Q: The target is a Wenxinia protein of the polyketide cyclase / dehydrase and lipid transport family. The site is a greasy patch of helix and loop bordered by arginines. How does a small helical binder cover the nonpolar surface while accommodating those charges?

Target sequence: MRVRLVRDFAVSPDRLWQSATDLGHLRRVCAGLVTFDDCVPREGRIAEGDRFDTVVRLFGRFPPQRYRMEVAELDDAGMRFRSEESGAGVRRWTHRLEVRPHPNGARMEETIDIDAGPATPLLALWARILYTIRGRRRARILAQGTA

Starting binder, 78 residues: MTEEEKDEKYEKIAEEFFTAVEELAEFNRTNSDPDSTPEFRELMGKAIEIFEKHFDILEELFDPDELKELLEELKSAA

In silico complex, binder last:
């Protein structure tokens, strides 16, 4: 099942792309929702071929779960990446992100292809909610003008 | 509603929804063929009830045709 999200940001495409690939911003948009262990760096940018075998904790109170993330493709010139993810009851989670110029700023488009067997529609609903929250938080981070 | 109040509401709904889904995740981890059981269907039903409880707020996060398709798939799995 595929989830598609589109959000416009009042910042340059380059600033949005830097945010989208920044591991510090990843932790900030996920704060209180998804916690990563130290296998995911707290600072720096993702690069093509990066692999994180991490432990995630949802909402800070659910059991820790093993989770794997791989940056399968990253195109800085095209401002797009694809990650392949699995674990925590998810068989496949393919996340694609693209940044494009858009009037008065930039547009981020994300697609998430999900396979969790018969639970797939629930995970798709969850993904829509989670990524909406992350997008709203990213907008606030960028409006503050801080990295 | 302020943007901050809206964010807090989405986060609370997300946590409530995931609390319902976590039982499903635990069931899936402990069973070799979970999706054919009455227990799995009951857990799916509980999660759907949480979504329906907050439908008026959550529907604005979806395109109407996407939401309709998603709800049909959820109901067929429950």
């Amino acid at each position: 099942m595929r989830v598609r999200l589109v959000r416009d940001f009042a910042v340059s495409p380059d600033r949005l792309w830097q945010s989208a690939t920044d591991l510090g911003h990843l932790r900030r948009v996920c704060a209180g929702l998804v916690t990563f262990d130290d296998c995911v760096p707290r600072e720096g940018r993702i690069a093509e071929g990066d692999r994180f075998d991490t432990v995630v904790r949802l909402f800070g109170r659910f059991p820790p779960q093993r989770y794997r993330m791989e940056v399968a493709e990253l195109d800085d010139a095209g401002m797009r990446f694809r990650s392949e993810e699995s674990g925590a009851g998810v068989r496949r989670w393919t996340h694609r992100l693209e940044v494009r110029p858009h009037p008065n700023g930039a547009r981020m488009e994300e697609t998430i292809d999900i396979d969790a067997g018969p639970a797939t529609p629930l995970l798709a609903l969850w993904a829509r909610i989670l990524y909406t929250i992350r997008g709203r938080r990213r907008a606030r981070i960028l409006a503050q003008g801080t990295a | 509603m302020t943007e901050e109040e809206k964010d807090e509401k989405y986060e609370k709904i997300a946590e409530e929804f995931f609390t319902a889904v976590e039982e499903l995740a635990e069931f899936n981890r402990t069973n070799s063929d979970p999706d054919s059981t009455p227990e799995f269907r009951e857990l799916m039903g509980k999660a759907i009830e949480i979504f329906e409880k907050h439908f008026d707020i959550l529907e604005e996060l979806f395109d109407p045709d996407e939401l309709k398709e998603l709800l049909e798939e959820l109901k067929s799995a429950a």

A: It lays helix 1 across the patch, with acidic side chains facing the arginines, while helices 2 and 3 add mostly nonpolar contacts. All structures and binding changes here are a model's predictions, not observations.

Q: Would a mutant with E15→V and L61→F outcompete the starting design?

A: No, it is predicted to lose badly. Originally, binder E15 in helix 1 pairs with target R61 and touches F59, while binder L61 in helix 2 rests on target I129. The mutant has no reliable modelled placement, so contacts cannot explain the loss.

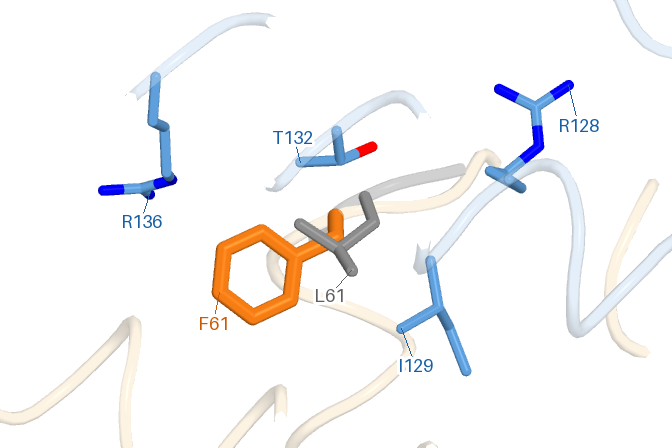
L61→F near target R128, I129 and T132, with the old side chain gray, the new one orange and target residues blue. Only one of the repeated predictions is pictured each time, with dashes for its possible hydrogen bonds; the text goes by what most predictions agree on, which may be fewer bonds.

Q: What happens to binding with F17→L, E22→D and R29→F?

A: It is predicted to improve, making this the best design so far. All three lie in helix 1. L17 keeps target L125 but gives up L122 and W126, and D22 still meets target F62. F29 trades a hydrogen bond to target Q65 for contact with A119 and L122. That nonpolar cover may help, though no mutation is tested alone.

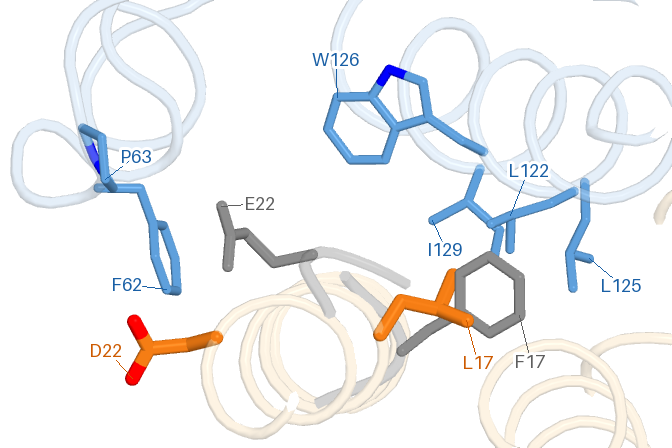
F17→L and E22→D with target F62, L122, L125 and W126.

Q: Is binding diminished by adding A20→I and D22→F?

A: No, the model has it enhanced, and both carry forward. In helix 1, A20 has no consistent partner, whereas I20 reaches target L122. F22 keeps target F62 and adds P63. Larger hydrophobic side chains plausibly shield these nonpolar residues from water better.

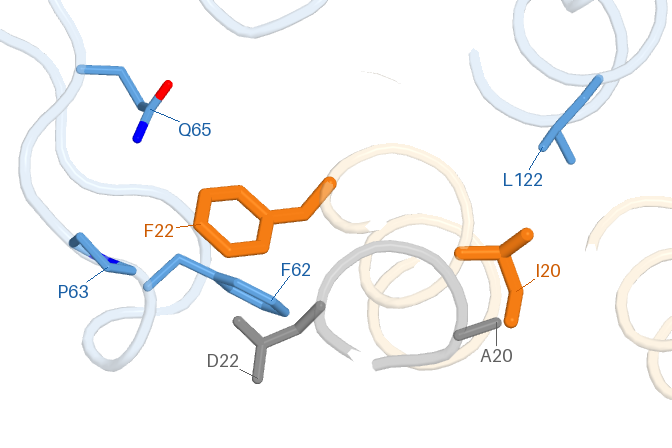
D22→F and A20→I with target F62, P63 and L122, the old binder laid onto the new pose.

Q: I'm tempted to skip E3→D with E66→Y. Would I miss a better binder?

A: No, predicted binding falls sharply. In helix 1, the shorter D3 still touches target R136 but loses E3's salt bridge and backbone hydrogen bond. In helix 3, Y66 exchanges a salt bridge with target R128 for a hydrogen bond to the backbone of R2. Either lost pairing could contribute.

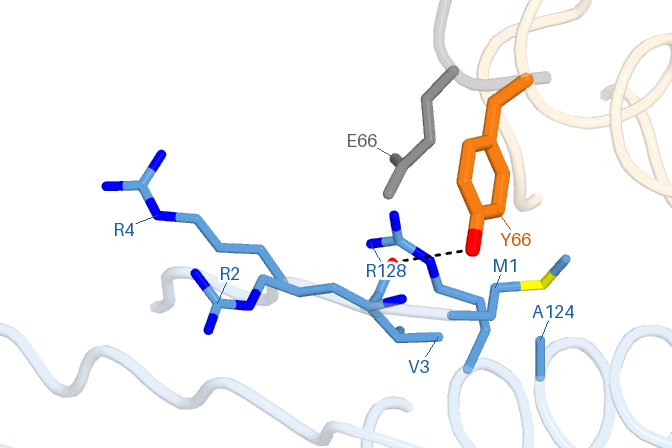
E66→Y with target M1, R2 and R128.

Q: Would D7→Y with E15→H outcompete the best design so far?

A: Plausibly not; they are evenly matched in the prediction, so neither mutation stays. In helix 1, Y7 gives up salt bridges to target R136 and R140, but lies against T132, I133 and R136 and hydrogen-bonds to R7. H15 swaps its salt bridge with target R61 for a hydrogen bond. The new contacts may offset the lost ones.

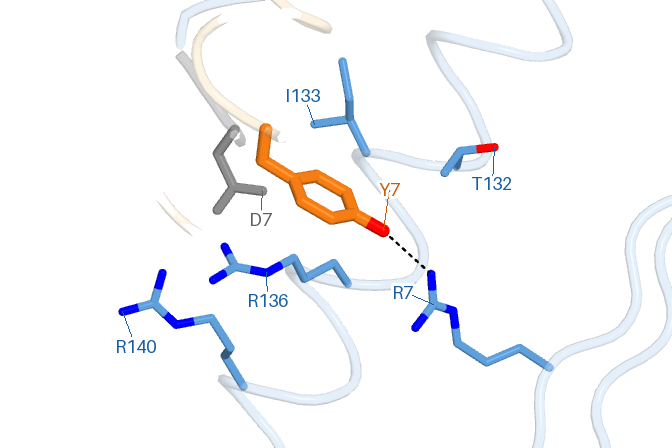
D7→Y with target R7, T132, I133, R136 and R140.

Q: What do E11→T, M44→F and L61→Q do to binding?

A: It is expected to deteriorate greatly. T11 in helix 1 loses target I133 and the R137 salt bridge, while gaining F59. In helix 2, F44 shifts from target L122 to P118 and A119, and polar Q61 keeps T132 but loses R128 and I129. Both charge pairing and nonpolar cover may suffer.

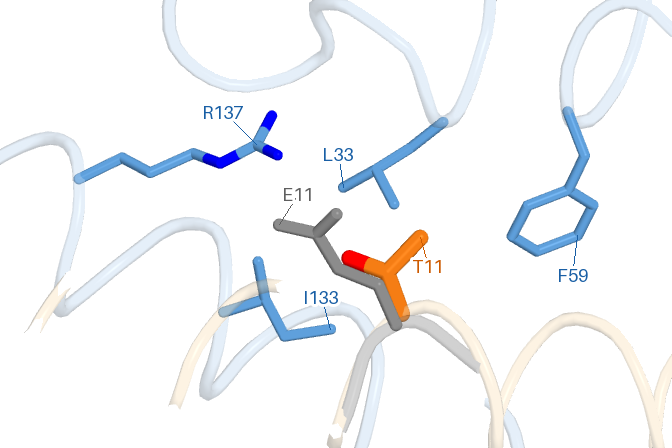
E11→T with target L33, F59, I133 and R137.

Q: Is binding diminished by E11→D, E15→M and E66→L?

A: Yes, the computed loss is large. D11 retains its bridge to target R137 but no longer reaches L33 or I133. M15 and L66 still touch target R61 and R128, respectively, but cannot pair with their charges. Position 15 has already tolerated losing its bridge, which casts more suspicion on the other two.

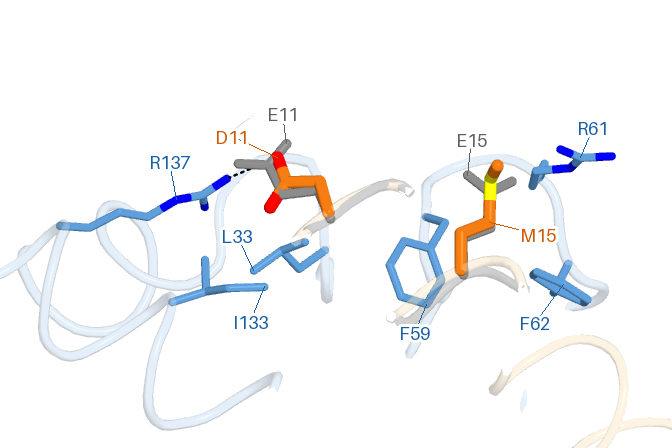
E11→D and E15→M with target L33, F59, R61, I133 and R137.

Q: Would passing over A14→H, E15→F and F18→L mean missing a better binder?

A: Yes, this mutant is predicted to bind better and becomes the best design so far. Midway along helix 1, A14 touches target F59 and makes a backbone hydrogen bond with W126. H14 instead fits against target L33, W126 and I133, hydrogen-bonding to W126 and the L33 backbone. F15 leaves target R61 to cover L33, L58 and F59. L18 keeps target L58 and W126 but releases F59 and F62. The smaller leucine may make room for the neighboring rings, so credit belongs to the set.

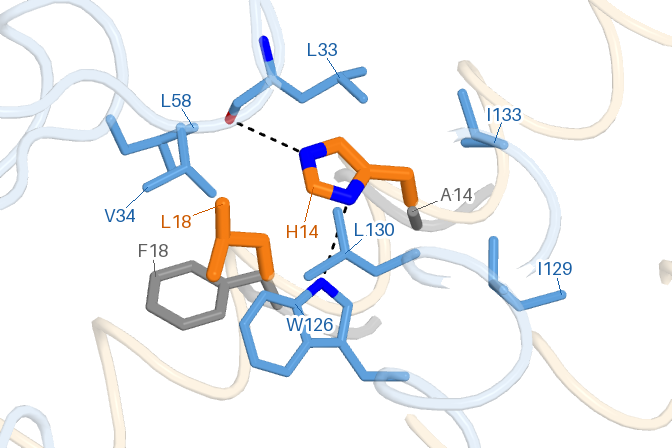
A14→H and F18→L with target L33, L58, W126 and I133.

Q: Would V21→I, E23→K and L61→I beat that design?

A: No, the model finds them about level, and the mutations are set aside. In helix 1, I21 adds target W126 to L122 and L123, and position 23 touches target F62 with either charge. I61 keeps target R128 and adds T132. The extra contacts bring no evident benefit.

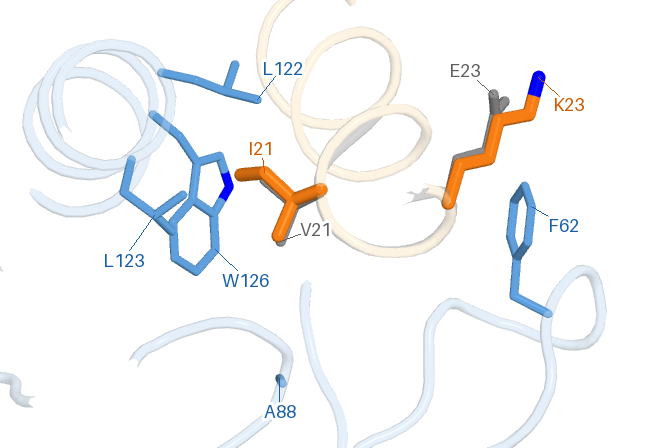
V21→I and E23→K with target F62, L122, L123 and W126.

Q: How does binding respond to L18→N, L70→V and L74→I?

A: It is predicted to weaken. N18 hydrogen-bonds to target W126, but puts an amide among nonpolar residues, where shedding water is probably costly. In helix 3, the shorter V70 only grazes target M1, P121 and L125, which leucine covers, while I74 keeps P121 and L122. Binder H14 also loses its bond to the target L33 backbone.

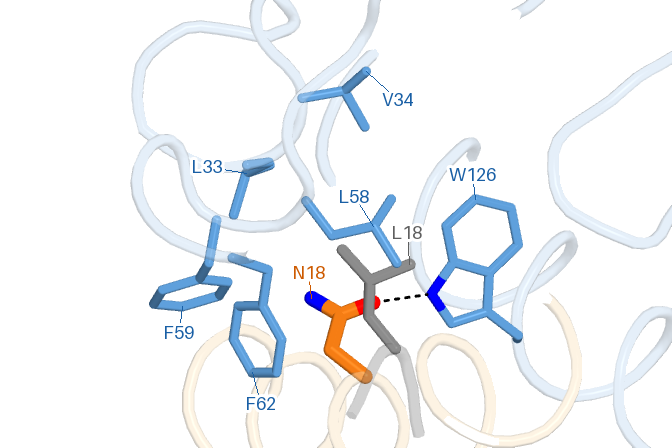
L18→N with target L58, F62 and W126.

Q: Do E23→K and L70→Y diminish binding?

A: Yes, according to the prediction. K23 still touches target F62. Y70 keeps target M1 and L125 but trades P121 for A124. Since K23 also appears in an evenly matched mutant, tyrosine is the likelier cause, perhaps fitting this spot less well than leucine.

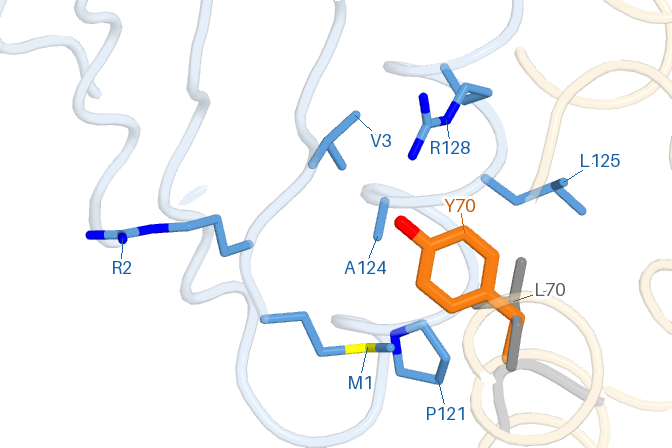
L70→Y with target M1, P121, A124 and L125.

Q: Would I miss an improvement by leaving out F22→L with L24→A?

A: No, modelled binding declines. In the best design so far, F22 spans target V56, R57, L58, F62 and Q65, whereas leucine reaches only L58 and F62. Nearby in helix 1, position 24 makes only glancing contact before or after, so losing the broad ring is the likelier explanation.

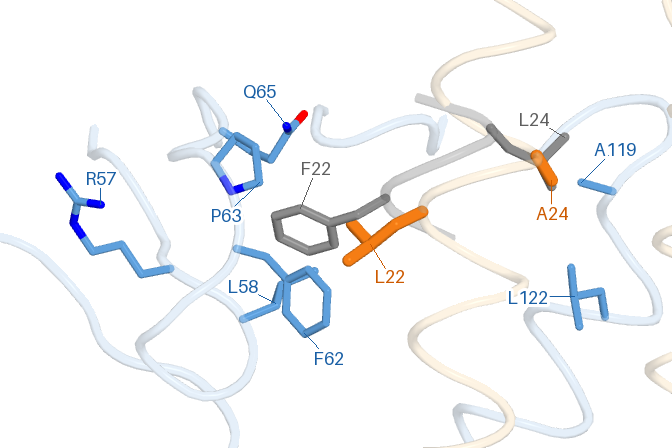
F22→L and L24→A with target R57, L58, F62, Q65 and L122.

Q: Would a mutant with K6→R, H14→R and E66→P win out?

A: No, it is expected to lose heavily, and the model cannot place it confidently. R6 keeps a positive charge at a helix 1 position near target R136. Arginine may be unable to reproduce H14's fit against target L33 and W126. Proline removes the partner of target R128 and could distort helix 3. These explanations remain guesses.

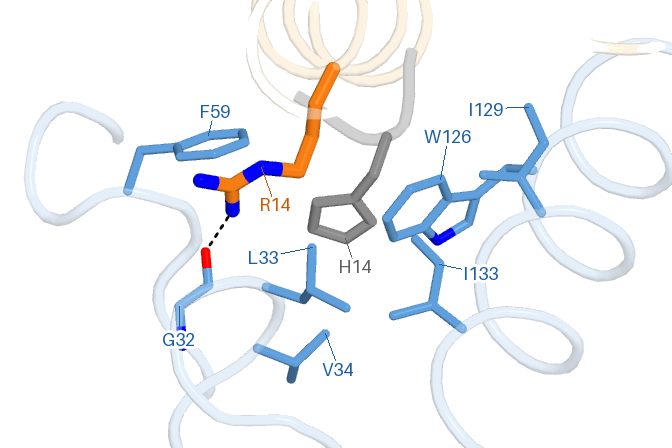
H14→R with target L33, W126 and I133.

Q: What happens with Y10→G and T19→G?

A: Predicted binding deteriorates steeply. Y10 lies against target T132, I133 and R136, and T19 against target F62, whereas the glycines scarcely reach the target. Besides stripping away contact surface, two glycines probably destabilize helix 1.

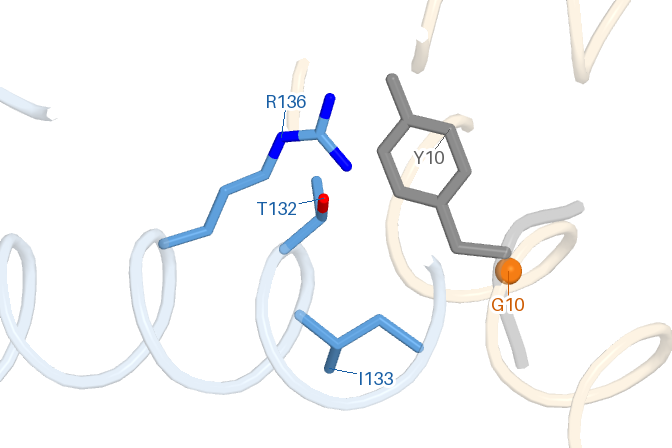
Y10→G with target T132, I133 and R136.

Q: Is binding diminished by V21→I with N28→M?

A: No, it is computed to stay about the same, and neither is adopted. I21 again adds target W126. Late in helix 1, N28 has no regular partner, and M28 merely brushes target R91 and A116. Valine seems sufficient at 21.

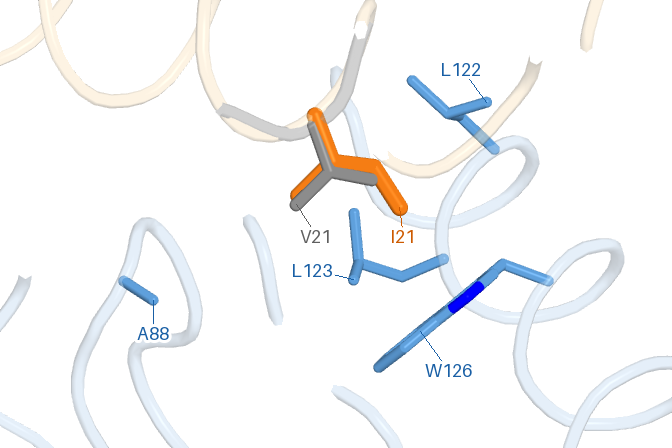
V21→I with target L122, L123 and W126.

Q: Suppose I drop F22→M, F40→Y and E73→M. Do I miss a better binder?

A: No, a large decline is predicted. M22 loses the ring's contacts with target V56 and R57. In helix 2, F40 rests on target P118 and A119, while Y40 hydrogen-bonds to their backbones and packs only against P118. M73 in helix 3 keeps target M1 and P121. Reduced cover at 22 may again contribute, though it is not isolated.

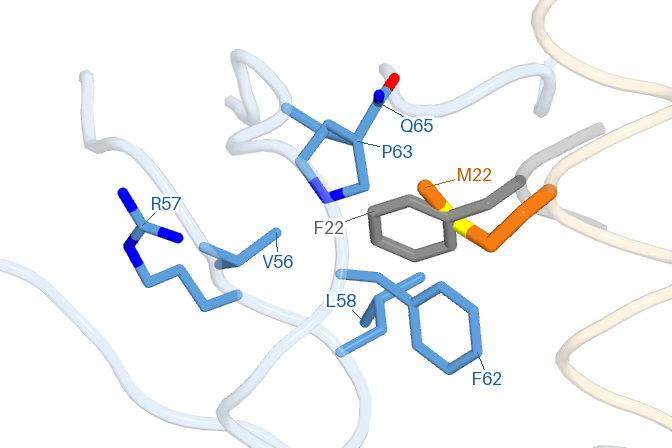
F22→M with target V56, R57, L58, F62 and Q65.

Q: Would E3→N with I20→L outcompete the best design so far?

A: Plausibly not; the model has them even, so nothing changes. N3 keeps the backbone hydrogen bond with target R136 without the salt bridge, and L20 still covers target L122. That bridge looks dispensable, pointing toward E66→Y in the earlier loss with E3→D.

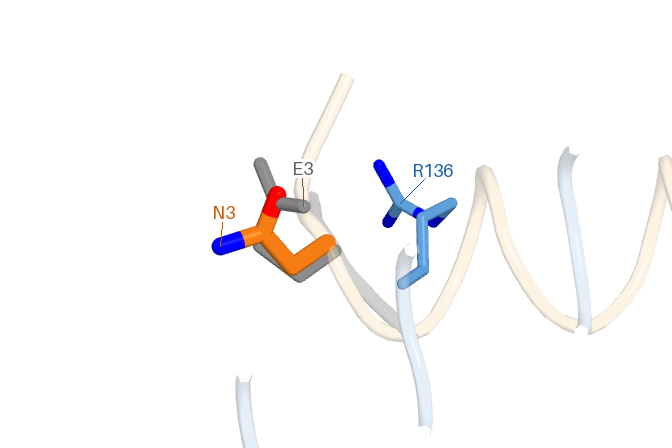
E3→N with target R136.

Q: Which design comes out best overall?

A: The one carrying A14→H, E15→F, F17→L, F18→L, A20→I, D22→F and R29→F. It is predicted to bind far better than the start, with a confidently modelled interface.

Final sequence: MTEEEKDEKYEKIHFELLTIVFELAEFNFTNSDPDSTPEFRELMGKAIEIFEKHFDILEELFDPDELKELLEELKSAA

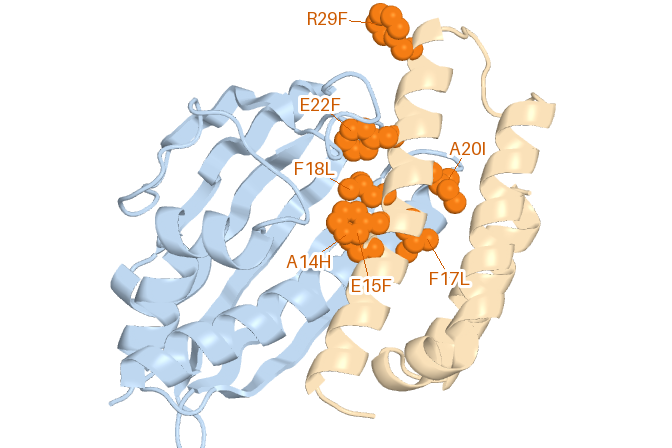
The whole final complex, with the target pale blue, the binder pale orange and side chains that differ from the start as orange spheres.

Q: What does this target want from a binder?

A: The predictions favor a largely hydrophobic face on helix 1. Binder F15 and L18 cover the region around target L58, while L17, I20 and V21 gather around target L122. H14 supplies both packing and hydrogen bonds between target L33 and W126. Broad aromatic rings suit binder positions 10 and 22. From the other helices, F40, M44, L70 and L74 cover the target stretch from P118 to L125.

At the rim, the predictions favor keeping binder E66 opposite target R128 and E11 opposite R137, while the salt bridges from positions 3 and 7 seem negotiable. They argue against glycine or proline in the contacting helices, a polar side chain at 18, a smaller one at 22, and valine or tyrosine at 70. Because the mutations come in groups, each single-position preference remains an inference.